# Substitutions in a minibinder against ribosome-binding factor A

The target was ribosome-binding factor A from Eubacteriales.

Target sequence: MANHRQERINEDAKRAISEIVRELKDPRIPTMCTVTAVHITPDLKFAKVFVSILDSQEVQQKAIKALVSASGYVRRELAHKIDLRNTPQINFVLDNSIEHGTHIAKLINQVCKDSDE

Starting binder: SSVVKKIEKKIIKLLRKYKLFEYVDAVKEVIKRYASDDVEKNLKLLLRILLFLRLAHAPVIKKKDVKEVFKIIKKYMKEYRKEHQ

All structures and changes in binding described here were computed, and none was checked by experiment.

## Trial 1: Positions 34 and 52

Changing binder tyrosine 34 to lysine and phenylalanine 52 to histidine left predicted binding about the same. On helix 2, Lys34 still touched target Asp55 but lacked the tyrosine's hydrogen bonds to that residue and the Ser56 backbone. On helix 3, Phe52 had covered target Met32, Cys33, Thr34 and Leu54; histidine occupied much the same site and hydrogen-bonded to target Thr34 and Ser52. Polar gains at one position may have offset losses at the other. The starting design remained the incumbent.

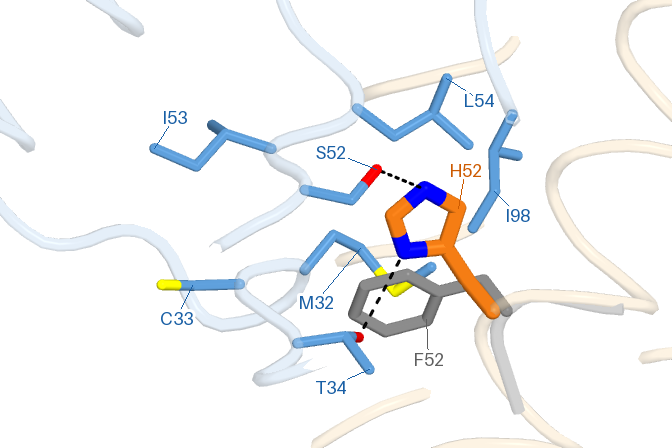
Binder phenylalanine 52 (gray) to histidine (orange), with target residues including Met32, Thr34, Ser52 and Leu54 in blue. In every panel, a dashed line is a polar contact in that particular model; only those that persist from model to model count as bonds in the text.

## Trial 2: Position 26

Alanine 26 to glycine made no appreciable difference to the modelled interaction and was not kept. The alanine methyl, on helix 2, had rested against target Thr31 and Met32, whereas glycine only grazed Met32. That small contact apparently contributed little.

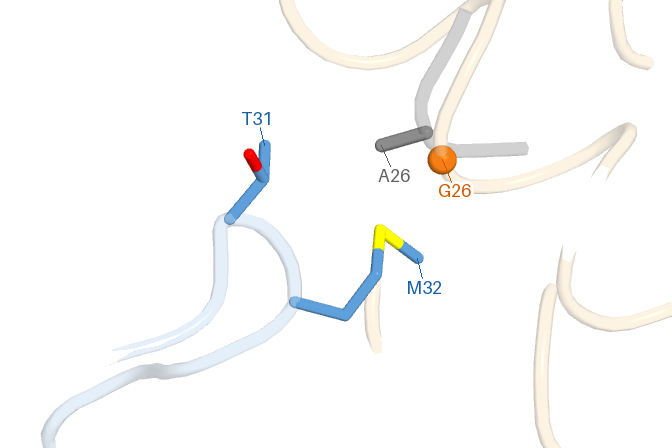
Binder alanine 26 to glycine, beside target Thr31 and Met32.

## Trial 3: Positions 23 and 74

Tyrosine 23 to glutamate, with lysine 74 to tyrosine, was predicted to weaken binding. Binder Tyr23 had lain against the target loop at Thr31 and Met32, while Lys74 on helix 5 had no consistent partner. The variant could not be placed reliably on the target. Exchanging a ring for a carboxylate beside methionine was a plausible cost, but the two substitutions could not be separated.

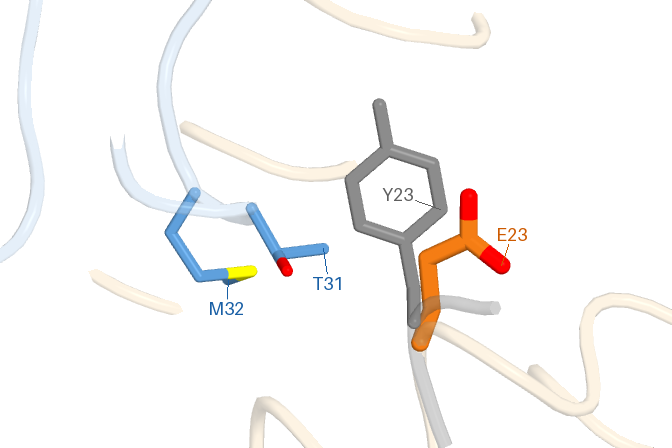
Binder tyrosine 23 to glutamate, with target Thr31 and Met32.

## Trial 4: Positions 30 and 33

With valine 30 to tyrosine and arginine 33 to lysine, the design was expected to be a much stronger binder. Val30 on helix 2 had scarcely reached target Met32 and Leu54, and the longer tyrosine settled against Leu54. Lys33 preserved the arginine's salt bridge to target Asp55. Better coverage of the hydrophobic leucine seemed the likelier explanation, although neither substitution was tested alone. Both were carried forward in the new incumbent.

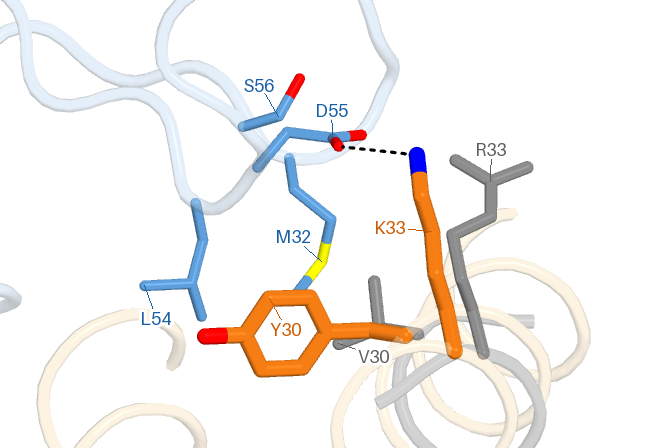
Binder valine 30 to tyrosine and arginine 33 to lysine, with target Met32, Leu54, Asp55 and Ser56.

## Trial 5: Position 27

The modelled interaction got weaker on changing valine 27 to alanine. Valine had leaned on target Met32, which alanine hardly reached. Farther away, binder Leu51 lost target Ile98 and the helix 5 contacts were reshuffled. The shorter side chain probably left the methionine less well enclosed.

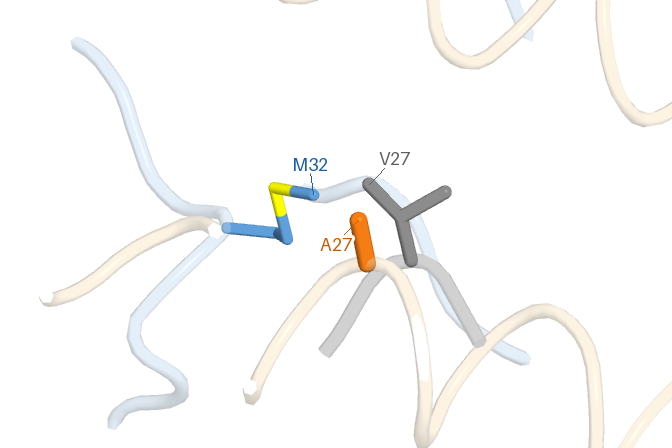
Binder valine 27 to alanine, next to target Met32.

## Trial 6: Positions 23 and 70

Combining tyrosine 23 to glutamate with phenylalanine 70 to methionine was predicted to weaken binding. In a shifted pose, Glu23 traded the ring's contacts for a salt bridge to target Arg22 and a hydrogen bond to target Thr34, while binder Lys33 lost its bridge to Asp55. Phe70 had covered target Ala105, Ile108 and Asn109; methionine merely brushed Val111. The new polar contacts apparently did not repay these losses.

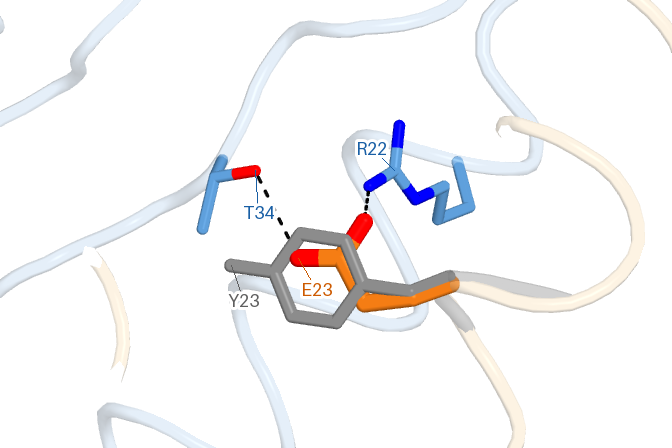
Binder tyrosine 23 to glutamate near target Arg22 and Thr34, with the old binder superposed on the new pose.

## Trial 7: Position 55

Leucine 55 to isoleucine made the modelled interaction much weaker. The leucine, on helix 3, had sat against target Ile98, but isoleucine met target His103 in an altered pose. Binder Arg48 also lost its packing against target Ile98 and Ile104. Although equal in size, isoleucine branches closer to the backbone, and that shape may have fitted poorly here.

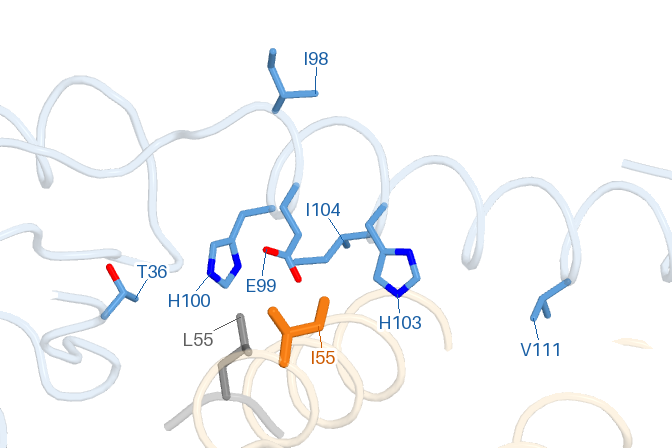
Binder leucine 55 to isoleucine, with target residues including Thr36, Ile98, His103 and Ile104.

## Trial 8: Positions 33 and 44

The variant carrying lysine 33 to phenylalanine and lysine 44 to arginine was expected to be a far weaker binder. Phe33 gave up the salt bridge to target Asp55 without finding another partner, and binder Tyr34 no longer rested against that aspartate. Position 44 only skimmed target Ile104 with either side chain, so the missing charge pair was the more likely cause.

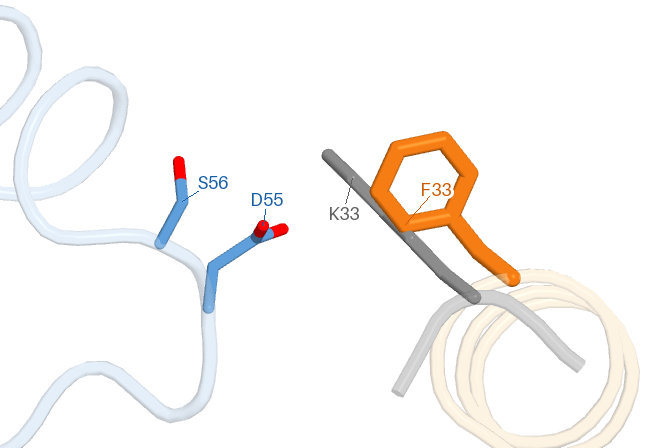
Binder lysine 33 to phenylalanine, with target Asp55 and Ser56.

## Trial 9: Positions 23 and 70

Tyrosine 23 to glutamine, together with phenylalanine 70 to methionine, weakened the modelled interaction. The pose moved, leaving Gln23 in marginal contact with target Met32 and Met70 against target Val111 instead of Ala105, Ile108 and Asn109. A neutral residue at 23 thus failed to rescue the pairing in trial 6, suggesting that the trouble went beyond charge to the loss of one or both rings.

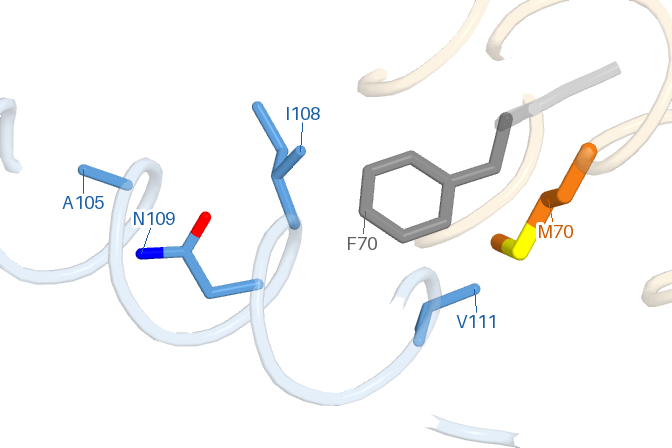
Binder phenylalanine 70 to methionine, with target Ala105, Ile108, Asn109 and Val111.

## Trial 10: Positions 30 and 51

Changing tyrosine 30 to threonine and leucine 51 to phenylalanine was predicted to weaken binding greatly. Like the original valine, Thr30 hardly reached target Met32 and Leu54. Leu51 had spanned target Ile98, Leu107, Ile108 and Val111, of which phenylalanine retained only Leu107. The result fitted a need for reach at 30, though a poorly accommodated ring at 51 could also have been responsible.

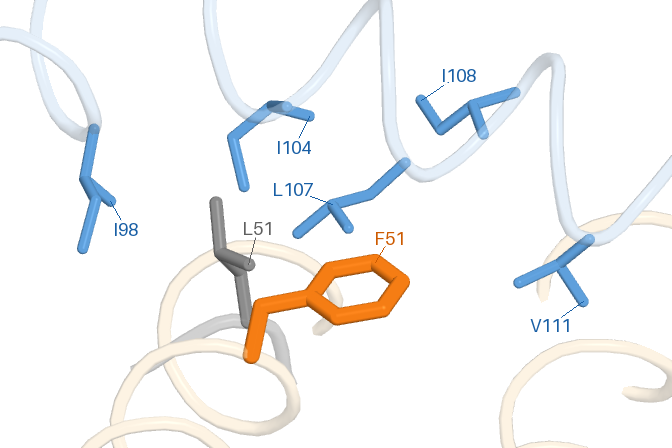
Binder leucine 51 to phenylalanine, among target Ile98, Ile104, Leu107, Ile108 and Val111.

## Trial 11: Position 47

After leucine 47 to tyrosine, predicted binding was essentially unchanged. Both side chains lay against target Ile104 and Ile108, although binder Leu51 and Phe70 shed some contacts with that helix. The site seemed to accept a ring without rewarding it, and the incumbent kept its leucine.

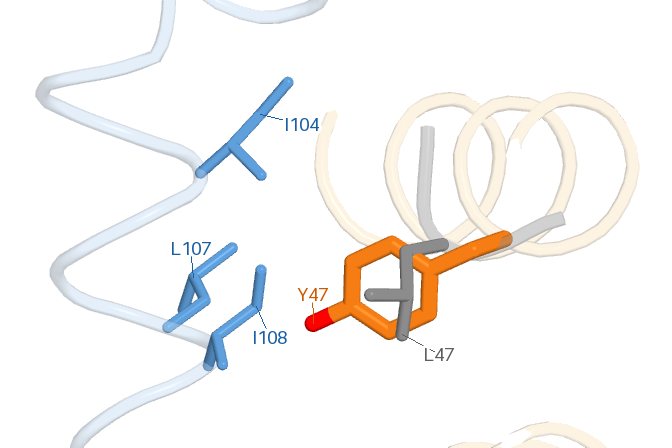
Binder leucine 47 to tyrosine, with target Ile104, Leu107 and Ile108.

## Trial 12: Position 48

Arginine 48 to phenylalanine was expected to give a much weaker binder. From helix 3, arginine had both touched target Ile98 and Ile104 and hydrogen-bonded to the backbone of Ile98 and Glu99. Phenylalanine kept the nonpolar contacts but could not donate those bonds. Their loss probably mattered, as may the separation of binder Leu51 from target Ile98 and Ile108.

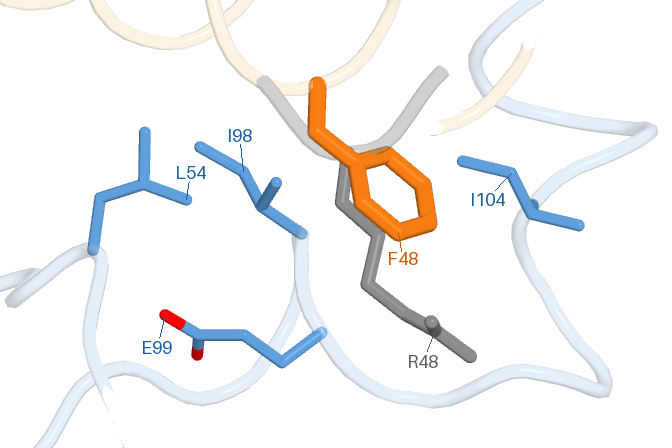
Binder arginine 48 to phenylalanine, with target Leu54, Ile98, Glu99 and Ile104.

## Trial 13: Position 61

Isoleucine 61 to alanine was predicted to strengthen binding, and this variant became the incumbent. Neither residue, on helix 4, made lasting contact with the target, but the pose changed. Binder Tyr30 gained target Met32 and binder Leu55 gained target Thr36, while binder Leu51, Lys67 and Phe70 lost target Ile108, Cys112 and Ala105, respectively. The smaller side chain may have let the binder settle differently, an indirect effect that the contacts could not establish.

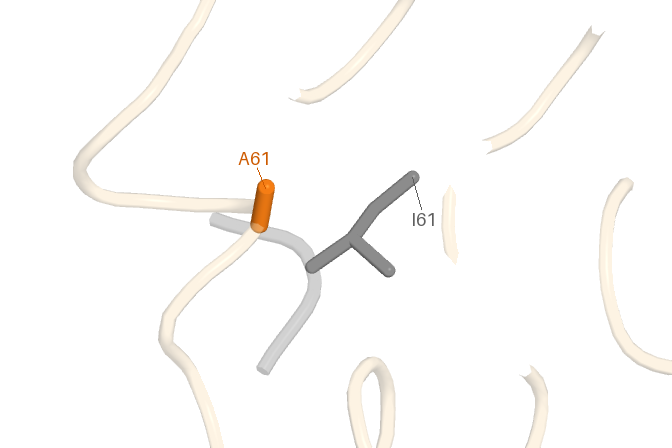
Binder isoleucine 61 to alanine, with no target residue near enough to draw.

## Trial 14: Position 16

With arginine 16 to lysine, the modelled interaction became far weaker. This helix 1 position had no persistent target contact in either form. Elsewhere, binder Val27 replaced Tyr30 against target Met32, and binder Tyr34 lost its packing against target Ser56. These modest changes did not readily explain so large an effect.

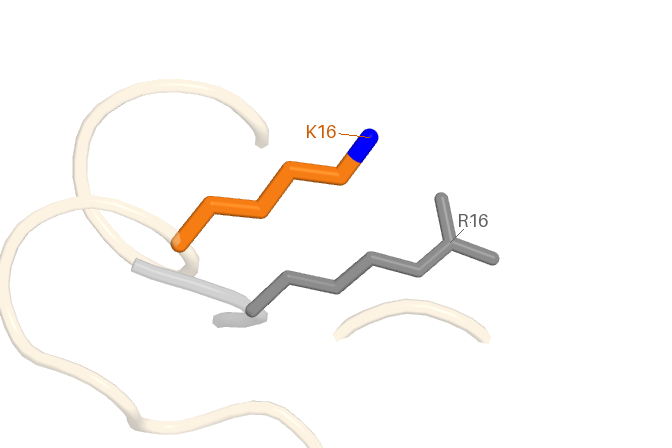
Binder arginine 16 to lysine, with no target residue within drawing range.

## Trial 15: Positions 33 and 56

Lysine 33 to tryptophan plus alanine 56 to leucine was predicted to weaken binding sharply. No dependable pose emerged, leaving only the old contacts to interpret. Tryptophan could not replace the lysine's salt bridge to target Asp55, and leucine may have been too bulky where binder Ala56 had met target Thr34. Either could have accounted for the result.

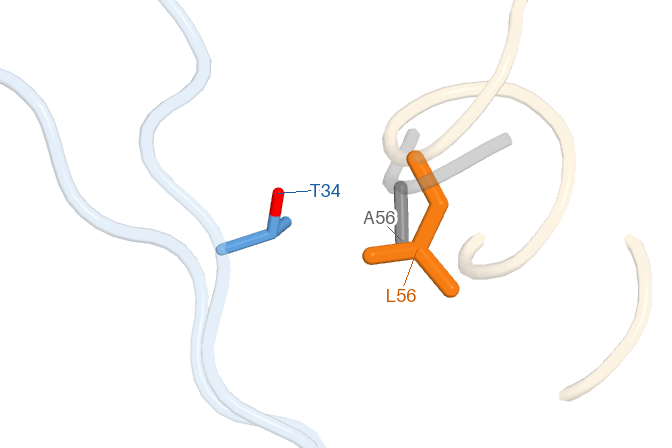
Binder alanine 56 to leucine, beside target Thr34.

## Trial 16: Position 78

The design with lysine 78 to threonine was expected to be a weaker binder. Neither side chain engaged the target steadily, and the contacts offered no explanation. Threonine generally suits helices less well than lysine, so an effect on binder helix 5 was conceivable.

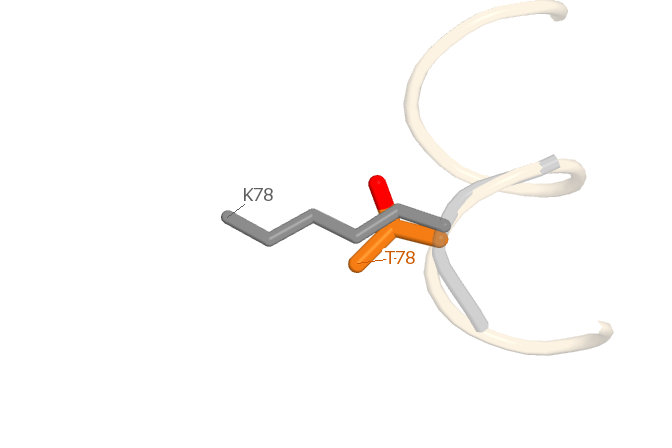
Binder lysine 78 to threonine, with the old binder overlaid on the new pose and no target residue close enough to show.

## Trial 17: Positions 34 and 52

Changing tyrosine 34 to glycine and phenylalanine 52 to leucine left the modelled interaction much weaker. The binder's placement became uncertain. Glycine removed the side chain that had hydrogen-bonded to target Asp55 and Ser56, and leucine replaced a ring spanning target Met32, Cys33, Thr34, Leu54 and Ile98. Since lysine and histidine had been tolerated here in trial 1, the design may have needed a substantial side chain at 34, a flat ring at 52, or both.

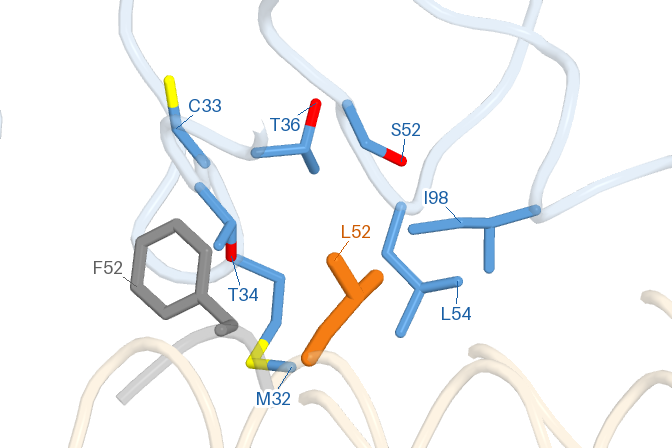
Binder phenylalanine 52 to leucine, with target residues including Met32, Cys33, Thr34, Leu54 and Ile98.

## Trial 18: Positions 23 and 26

Tyrosine 23 to lysine and alanine 26 to glutamate were together expected to produce a far weaker binder. Both original residues had nestled against target Thr31 and Met32, and the variant gave no trustworthy bound arrangement. Charged groups are costly to bury, which may have made this pair unsuitable beside the methionine.

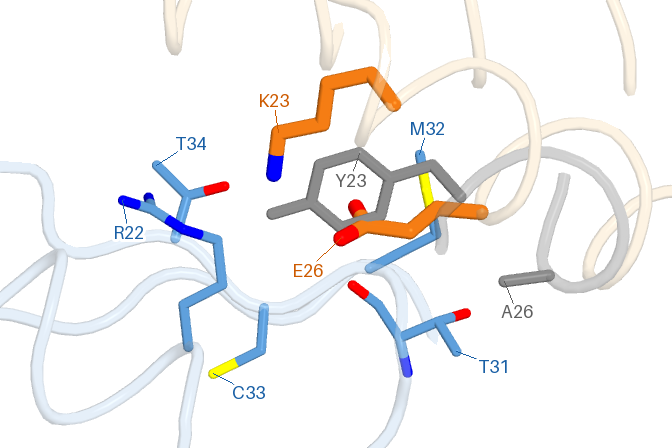
Binder tyrosine 23 to lysine and alanine 26 to glutamate, with target residues including Arg22, Thr31 and Met32.

## Trial 19: Positions 22 and 26

Glutamate 22 to aspartate, with alanine 26 to serine, was predicted to weaken binding greatly. Binder Glu22 had formed a salt bridge with target Arg22, whereas the shorter aspartate only grazed target Thr31. Ser26 kept the alanine's contacts, though binder Val27 again took the place of Tyr30 against target Met32. Insufficient reach at 22 seemed the simplest reading, but a cost from the serine hydroxyl could not be excluded.

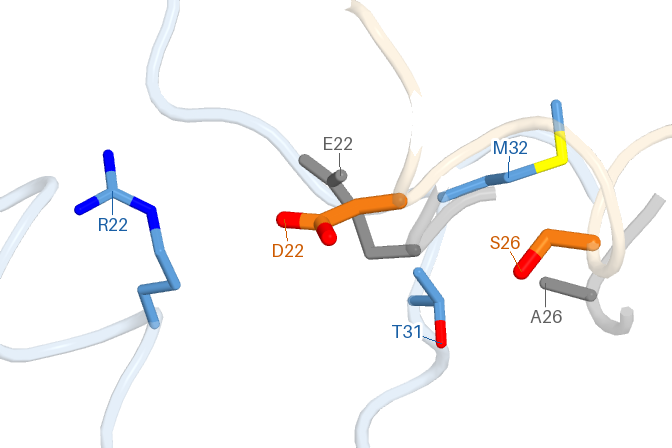
Binder glutamate 22 to aspartate and alanine 26 to serine, with target Arg22, Thr31 and Met32.

## The final design

The best design was the incumbent from trial 13: SSVVKKIEKKIIKLLRKYKLFEYVDAVKEYIKKYASDDVEKNLKLLLRILLFLRLAHAPVAKKKDVKEVFKIIKKYMKEYRKEHQ

It carried valine 30 to tyrosine, arginine 33 to lysine and isoleucine 61 to alanine. Its interface was modelled with confidence, and it was expected to be a much stronger binder than the starting design.

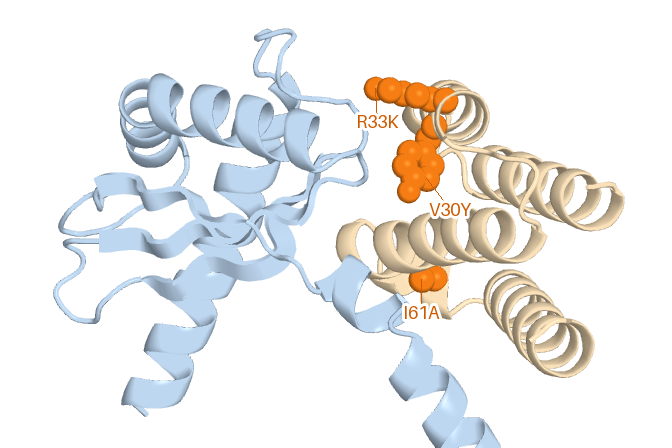
The final complex, with the target in pale blue, the binder in pale orange and side chains differing from the start as orange spheres.

## What this target wanted from a binder

The predictions favored a largely nonpolar face, built from binder helices 2 and 3, over target Met32, Thr34, Leu54 and Ile98. On helix 2, that meant tyrosines at 23 and 30, a small residue such as alanine or glycine at 26, and valine over alanine at 27. On helix 3, it meant a ring at 52 and leucine over isoleucine at 55, alongside Ile49 and the small Ala56. Arginine was preferred to phenylalanine at 48, although in the final pose it lay against target Ile98 and Thr102 without its earlier backbone hydrogen bonds.

Around that face, the predictions favored complementary polar groups with enough reach: binder Glu22 for target Arg22, a positive residue at 33 for target Asp55, and binder Tyr34 for the target loop at Asp55 and Ser56. Contacts around target Ile108 seemed more negotiable, since some were lost as predicted binding improved.

The designs predicted to fare worse included those that put charges beside target Met32, shortened binder residue 22 or 30, or replaced the charge at 33 with a ring, though all of this evidence came from paired substitutions. Conservative or remote substitutions were not reliably harmless: alanine at 61 helped the modelled interaction, while lysine at 16 and threonine at 78 hurt it, all without steady contact with the target.